The starting design is an antibody Fv, made of a VH and a VL chain, that sits against limonene-1,2-epoxide hydrolase from Mycolicibacterium vulneris.

Target: MSVEQTVLAMWKAVSERDWDTAHTFYAEDCVFIDVPVGSANAARGPDDIVRKLRISLDPLAAYVNHPGLILTNGSVAIFEHSETWTWLPGQSTVMHFVSVHKVLDGKITFWKDYWDMGG

Starting design: VH: EVKLQQSGAELARPGTSVKLSCKASGYDFTVLPMQWIKQRPGQGLEWIGAVDPEDGDARFSQKFKGKATLTADKSSSTAYMQLSSLSSEDSAVYFCARSEYGRFMFYAGIMDYWGQGTSVTVSA VL: DIVMTQSQKFMSTSIGDRVSITCKASQNVGKYLAWYQQKPGQSPKLLIYSASVRETGVPDRFIGSESGTDFTLTISNMQSEDLADYFCQQYLRLPSAFGAGTKLELK

In silico complex, binder last:
Amino acid sequence: MSVEQTVLAMWKAVSERDWDTAHTFYAEDCVFIDVPVGSANAARGPDDIVRKLRISLDPLAAYVNHPGLILTNGSVAIFEHSETWTWLPGQSTVMHFVSVHKVLDGKITFWKDYWDMGG
Amino acid sequence: EVKLQQSGAELARPGTSVKLSCKASGYDFTVLPMQWIKQRPGQGLEWIGAVDPEDGDARFSQKFKGKATLTADKSSSTAYMQLSSLSSEDSAVYFCARSEYGRFMFYAGIMDYWGQGTSVTVSA
Amino acid sequence: DIVMTQSQKFMSTSIGDRVSITCKASQNVGKYLAWYQQKPGQSPKLLIYSASVRETGVPDRFIGSESGTDFTLTISNMQSEDLADYFCQQYLRLPSAFGAGTKLELK
């Protein structure tokens, strides 16, 4: 699979909250950073990454990912998208962010999200 | 590995103050809130409040406003809780716990790592 | 503020039994519900988050479920190491709130 195909397939699995499929996309040494911090707080490897995703996403009443632009160069992908998180019926938040990924041998090895917190 | 190391037991007189500490290691202290929980002997868990270690913003349950002060020192990766105007009702074990919220959410999260607890005894 | 009610303070049980511990929220908290286990002299330990998802290393005999504002922790083959206090926590809104706890005891 290409870098773009790998990233989009992983995000499709996450969007469906299909954790078994999502788990298959992460390298054993994959690093996931969700906030602007050093690597000490990163989730590492498929089990840890899926746990971190499930903590926030499983309790949502609805979860919709809205893909935007994806650009790739070599092993790196930059993926602009947004998410609608429905906390309770009638209570939703739309959040915008950019994901940076690195892909080697069909596995994601790096994932960092940059959230648009105010504008 | 994540570890929260709390300060030792406190014996205090009524009307005084104590300051408890919780030293974090194994993660970046500044990016996850530190929560504080009270447990009196044979009783359940009471949420006291949480502090954002990055900017020191704190939130409290109404019962503990004016009783507890929460601070954080980024340079030492240490959170502090000061309890003021101590009475026998303040005798308890106090836990610090790290919030984990997965993605995005701050303050409102699960508590995946707990300190060992600090016993505070206020003598009658 | 959201109040979490665990109506049974004590439950008597036997090894091998199926035991269900209940927790009720005073308002809708969705699935933002966690369960903690606390053994004597120890800190609480996270068992369940998102109402039904087991934390890493938690045996699959621990089952979380929900219906509206009613939440249940079921132990489907109670073991001696499961004798402990169990607390629910809502984490949708501040102030975060715990139930008063349910202590499992041997008959």
């Amino acid at each position: 699979m290409s870098v773009e195909q790998t990233v989009l397939a992983m995000w499709k699995a996450v969007s469906e909250r299909d954790w078994d499929t999502a788990h298959t996309f992460y390298a054993e040494d994959c690093v996931f950073i969700d906030v602007p911090v050093g690597s000490a707080n990163a989730a590492r490897g498929p089990d840890d990454i899926v746990r971190k995703l499930r903590i926030s996403l499983d309790p949502l009443a609805a979860y919709v990912n809205h893909p935007g632009l994806i650009l790739t160069n070599g092993s790196v992908a930059i993926f602009e998208h947004s998410e609608t998180w429905t906390w309770l019926p009638g209570q939703s938040t739309v959040m915008h962010f950019v994901s940076v990924h690195k892909v080697l041998d069909g596995k994601i090895t790096f994932w960092k999200d940059y959230w648009d917190m105010g504008g | 590995e994540v570890k929260l190391q709390q300060s030792g037991a406190e014996l205090a007189r009524p009307g005084t103050s104590v300051k408890l500490s919780c030293k974090a290691s194994g993660y970046d202290f500044t990016v996850l809130p530190m929560q504080w929980i009270k447990q009196r002997p044979g009783q359940g868990l009471e949420w006291i409040g949480a502090v954002d270690p990055e900017d020191g913003d704190a939130r409290f349950s109404q019962k503990f406003k004016g009783k507890a002060t929460l601070t954080a020192d980024k340079s030492s990766s240490t959170a502090y809780m000061q309890l003021s105007s101590l009475s026998s009702e303040d005798s308890a074990v106090y836990f610090c716990a790290r919030s984990e919220y997965g993605r995005f959410m701050f303050y409102a999260g699960i508590m995946d790592y707990w300190g060992q607890g600090t016993s505070v005894t206020v003598s009658a | 503020d959201i109040v979490m009610t665990q109506s049974q303070k004590f439950m008597s049980t036997s090894i091998g039994d199926r035991v269900s511990i209940t927790c009720k929220a005073s308002q809708n908290v969705g699935k933002y519900l966690a369960w903690y286990q606390q053994k004597p002299g120890q800190s609480p330990k996270l068992l369940i988050y998102s109402a039904s998802v087991r934390e890493t290393g938690v045996p699959d005999r621990f089952i979380g479920s929900e219906s509206g504002t009613d939440f249940t922790l079921t132990i489907s083959n109670m073991q001696s190491e499961d004798l402990a206090d169990y607390f629910c926590q809502q984490y949708l809104r501040l102030p975060s709130a715990f139930g008063a706890g349910t202590k499992l005891e041997l008959k």

Residues are numbered sequentially along each chain, not by an antibody scheme. All structures and binding effects here are computational predictions, not experimental measurements.

CDR-H3 reaches the target's strands, where VH R103 forms a salt bridge with D113 and VH F104 and M105 meet hydrophobic side chains. VL lies along the target's R51 to P59 stretch, which is partly helical, and extends to W87, L88 and Q91. Each mutant is built on and compared with the baseline, the best design so far.

## Mutant 1: VL Y32I + T56W

The binder with VL Y32I + T56W should bind the target less avidly than the baseline. VL Y32, in CDR-L1, spans target P59 and W87, whereas isoleucine reaches only P59. The tryptophan at VL 56 merely grazes target D47. VH M105 also loses target W87, and VL S50 its hydrogen bond. Removing the aromatic ring is a plausible cause, but the two edits cannot be separated.

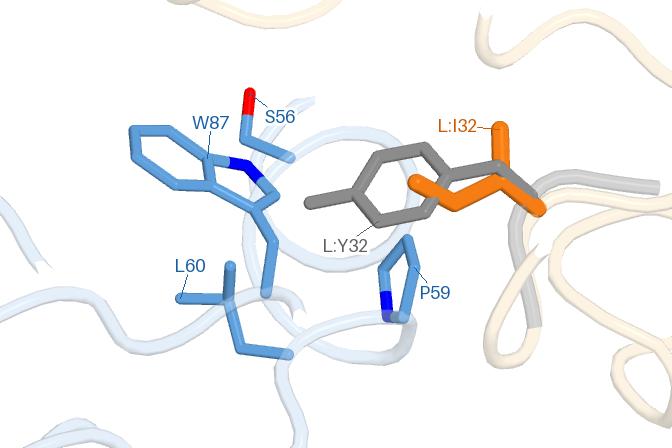
VL Y32I near target P59 and W87, with the old side chain gray, the new one orange and target residues blue. Throughout, dashed lines are the polar contacts of just the one model drawn; a bond that most other predictions lack is treated as absent in the text.

## Mutant 2: VL S50R

As for VL S50R, the binder is predicted to end up binding far worse. This CDR-L2 serine hydrogen-bonds to the backbone of target R54 and rests against P59. The mutant yields no reliable bound structure, so its contacts cannot be read. A long, charged side chain probably finds too little room here.

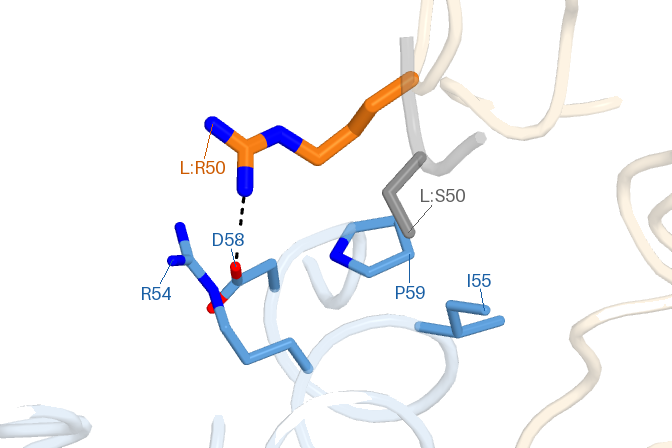
VL S50R with target R54, I55, D58 and P59.

## Mutant 3: VL Y32K

Under VL Y32K, predicted affinity goes down sharply. Lysine still touches target P59 and W87, so the contacts alone do not explain the drop. A flexible, charged chain is presumably a poor substitute for a flat ring against proline and tryptophan.

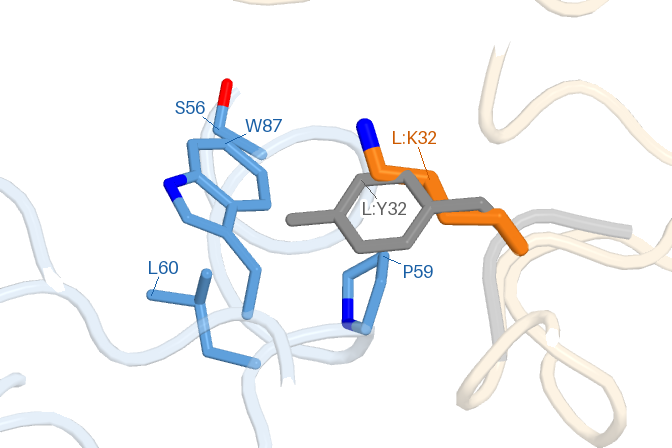
VL Y32K with target S56, P59, L60 and W87.

## Mutant 4: VL Y49F

Consider VL Y49F. Relative to the baseline, computed affinity is essentially neither raised nor lowered. Either ring at this framework position lies against target R54 and I55, suggesting that the hydroxyl contributes little. The baseline keeps tyrosine.

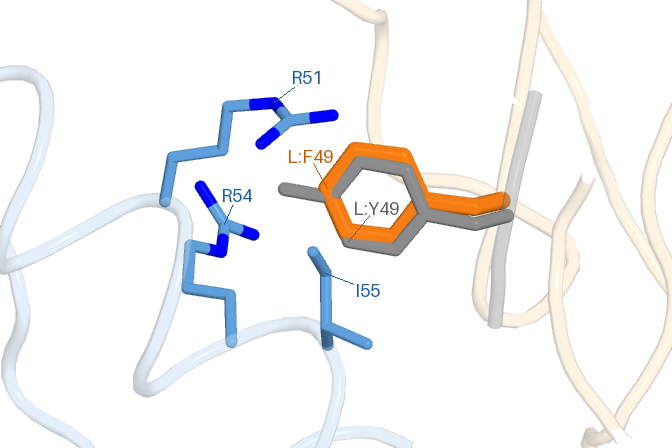
VL Y49F beside target R51, R54 and I55.

## Mutant 5: VH D112I

With VH D112I in place, predicted binding rises. The CDR-H3 aspartate forms a salt bridge with target R51, while isoleucine only brushes R51 and I55. VH E100 loses its bridge to target K52, and the VL S50 hydrogen bond moves from the backbone of target R54 to that of D58.

These contacts do not readily explain the gain. Charged groups pay to shed water at an interface, and the aspartate's bridge may not repay that cost. This mutant becomes the baseline.

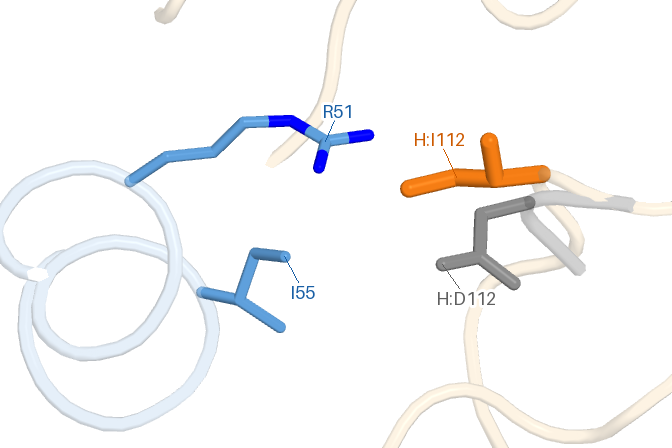
VH D112I near target R51 and I55.

## Mutant 6: VL N28R + Y32R

Computationally, the binder carrying VL N28R + Y32R compares very unfavorably with the baseline. VL 28 stays at the fringe, near target L88, and the arginine at VL 32 keeps target P59 and W87. However, VL S50 loses its hydrogen bond and VL L92 leaves target L88, despite new VH contacts elsewhere. The result echoes the lysine mutant, though VL N28R may share the blame.

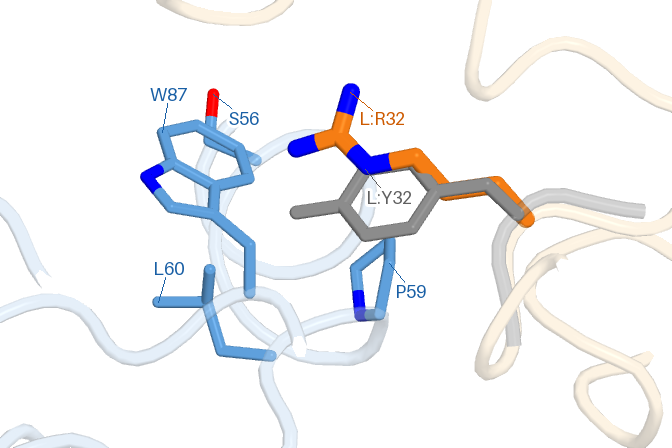
VL Y32R with target S56, P59, L60 and W87.

## Mutant 7: VH G102M

The binder with VH G102M should bind more avidly than the baseline. Glycine at this CDR-H3 position scarcely meets target S56, whereas methionine settles against I55. Added hydrophobic contact may be the reason, even though neighboring VH R103 loses target F97. The edit is carried forward.

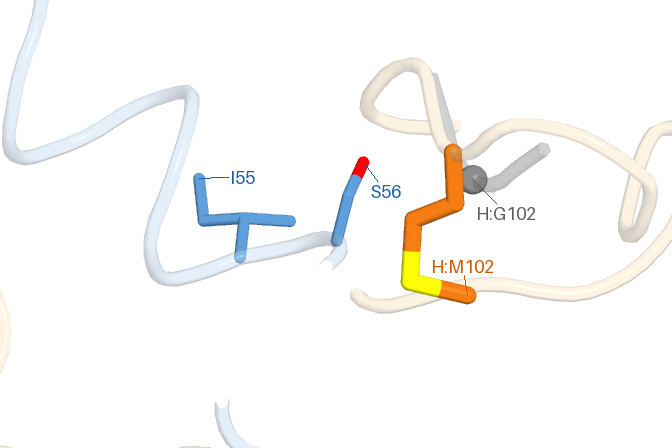
VH G102M beside target I55 and S56.

## Mutant 8: VL S50M

As for VL S50M, modelled binding ends up much worse. Methionine touches target R54, D58 and P59 but cannot reproduce the serine hydroxyl's bond to the D58 backbone. VH M102 and I110 both lose target I55, suggesting that the extra bulk also disturbs the neighboring fit.

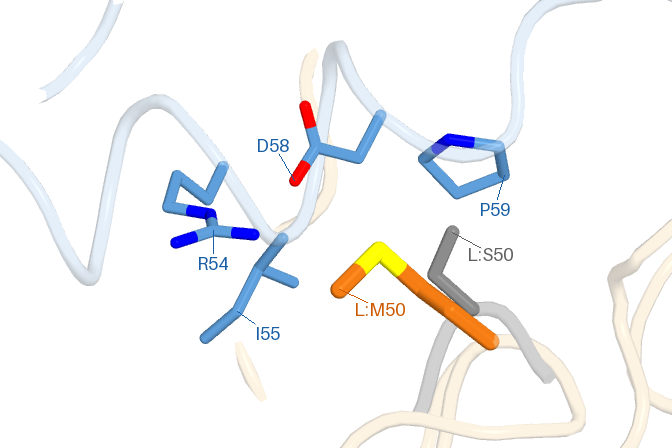
VL S50M with target R54, I55, D58 and P59.

## Mutant 9: VL E55R

Under VL E55R, expected affinity goes down. The CDR-L2 glutamate pairs with target R51, while arginine finds no lasting partner. Like charges probably repel here, and a new bridge from VH E100 to target R51 does not make up the loss.

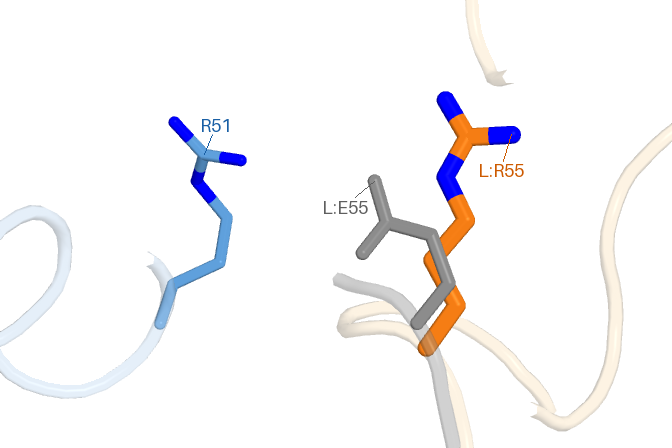
VL E55R near target R51.

## Mutant 10: VL Y32W

Consider VL Y32W. Predicted affinity stays about where it is in the baseline. Tryptophan retains target P59 and W87, adds hydrogen bonding to their backbone and reaches L60, while VL V53 loses target R54. The site appears to accept either aromatic residue, but more contacts bring no clear benefit. Tyrosine stays.

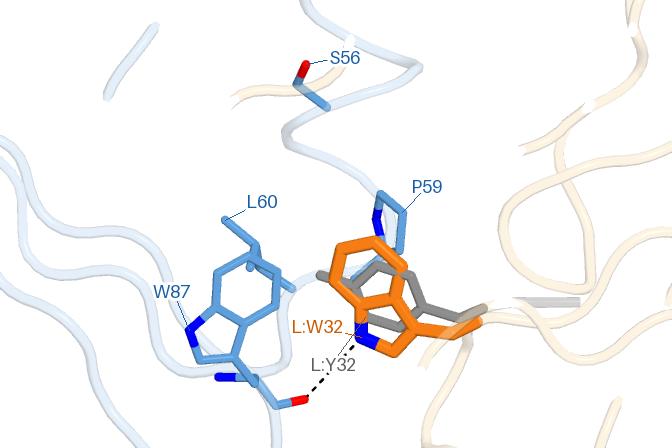
VL Y32W with target S56, P59, L60 and W87.

## Mutant 11: VH I112V + VL V53W

With VH I112V + VL V53W in place, computed binding falls. The shorter VH residue gives up a light touch on target I55. The CDR-L2 tryptophan keeps target R54 and D58 and hydrogen-bonds to D58, but VL S50 loses its hold on that residue. The ring may displace the serine, although neither edit is tested alone.

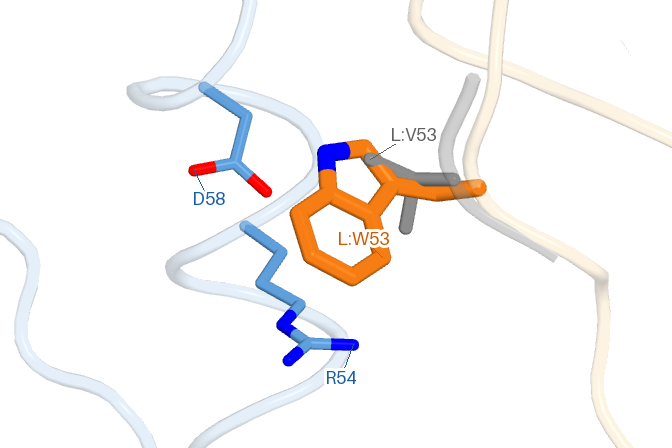
VL V53W beside target R54 and D58.

## Mutant 12: VH V31P + D52N

Computationally, the binder carrying VH V31P + D52N compares favorably with the baseline. Proline keeps valine's contact with target V37, and VH 52, in CDR-H2, has no persistent target contact before or after. Nearby, VH D28 gains a backbone hydrogen bond to target N41. Proline may steady CDR-H1, or removing a charge may help indirectly, so neither edit can take sole credit. Both join the baseline.

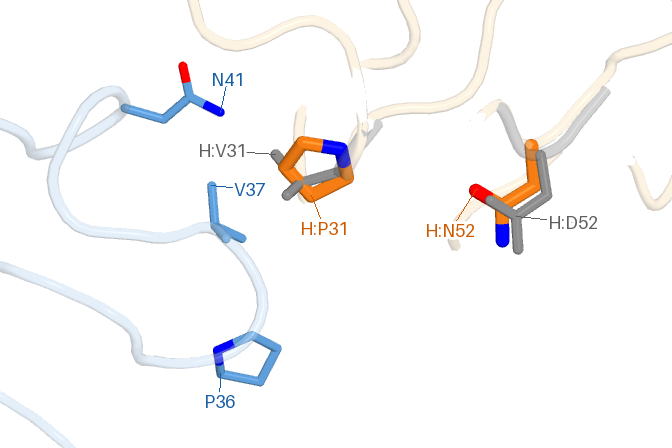
VH V31P near target P36, V37 and N41.

## Mutant 13: VL S50I

The binder with VL S50I should bind less avidly than the baseline. Isoleucine still meets target D58 and P59, but the hydrogen bond disappears, and VH I110 again loses target I55. Gains elsewhere in VH do not compensate. As with arginine and methionine, a larger residue lacking the hydroxyl seems ill suited to this spot.

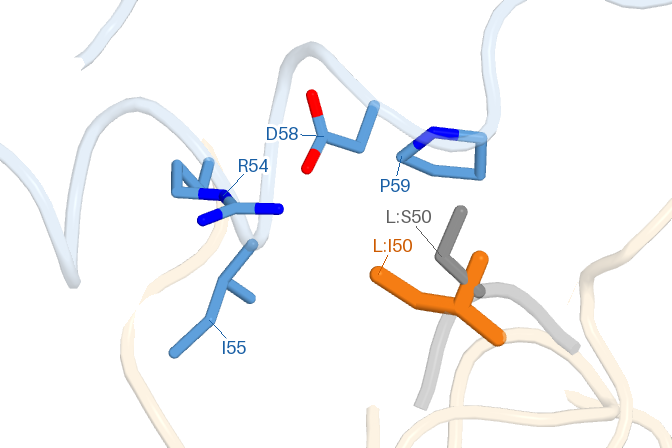
VL S50I with target R54, I55, D58 and P59.

## Mutant 14: VH Y27E + VL V53L

As for VH Y27E + VL V53L, the binder is expected to end up binding worse. Glutamate loses the tyrosine's faint contact with target N41, and the VH D28 hydrogen bond to N41 goes too. Leucine adds target R54, but VL S50 again lets go of D58. Either disruption could outweigh the salt bridges that VH E100 gains with target R51 and K52.

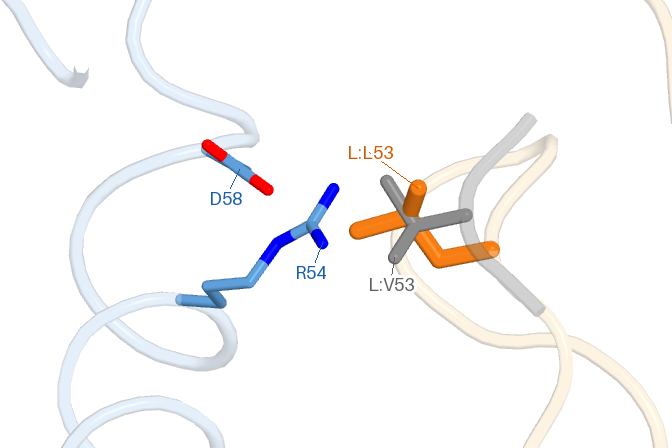
VL V53L beside target R54 and D58.

## The resulting design

The best design is mutant 12, carrying VH V31P + D52N + G102M + D112I and an unchanged VL. It is predicted to bind far better than the start, and its interface is modelled with confidence.

Final design: VH: EVKLQQSGAELARPGTSVKLSCKASGYDFTPLPMQWIKQRPGQGLEWIGAVNPEDGDARFSQKFKGKATLTADKSSSTAYMQLSSLSSEDSAVYFCARSEYMRFMFYAGIMIYWGQGTSVTVSA VL: DIVMTQSQKFMSTSIGDRVSITCKASQNVGKYLAWYQQKPGQSPKLLIYSASVRETGVPDRFIGSESGTDFTLTISNMQSEDLADYFCQQYLRLPSAFGAGTKLELK

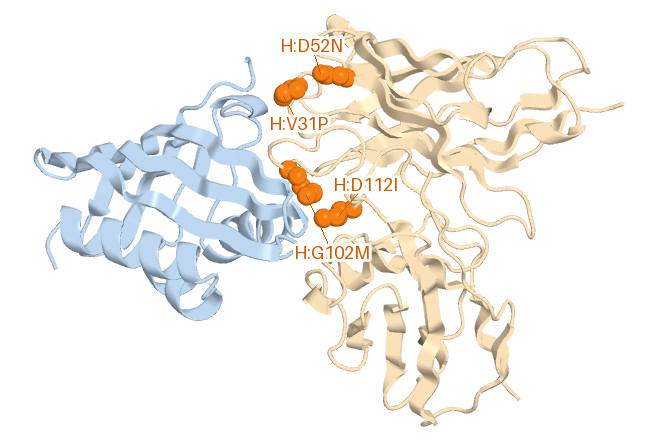
The final complex, with the target pale blue, the binder pale orange and side chains that differ from the start as orange spheres.

## What the target wants

In the final model, VH R103 pairs with target D34 and D113, and VH F104 lies among W85, W87, T93 and M95. Neither is varied, so their importance is inferred from structure alone.

The predictions favor an aromatic residue at VL 32 against target P59 and W87, and a ring serves at VL 49 against R54 and I55. They prefer a small hydrogen-bonding serine at VL 50 and an acid at VL 55 facing target R51. In VH, they favor methionine at 102 and isoleucine at 112, although neither holds a firm target contact in the final model, and P31 together with N52.

They disfavor positive charge at VL 32 or 55, bulk at VL 50 and, less certainly, larger residues at VL 53. Extra salt bridges or hydrogen bonds do not by themselves raise predicted affinity.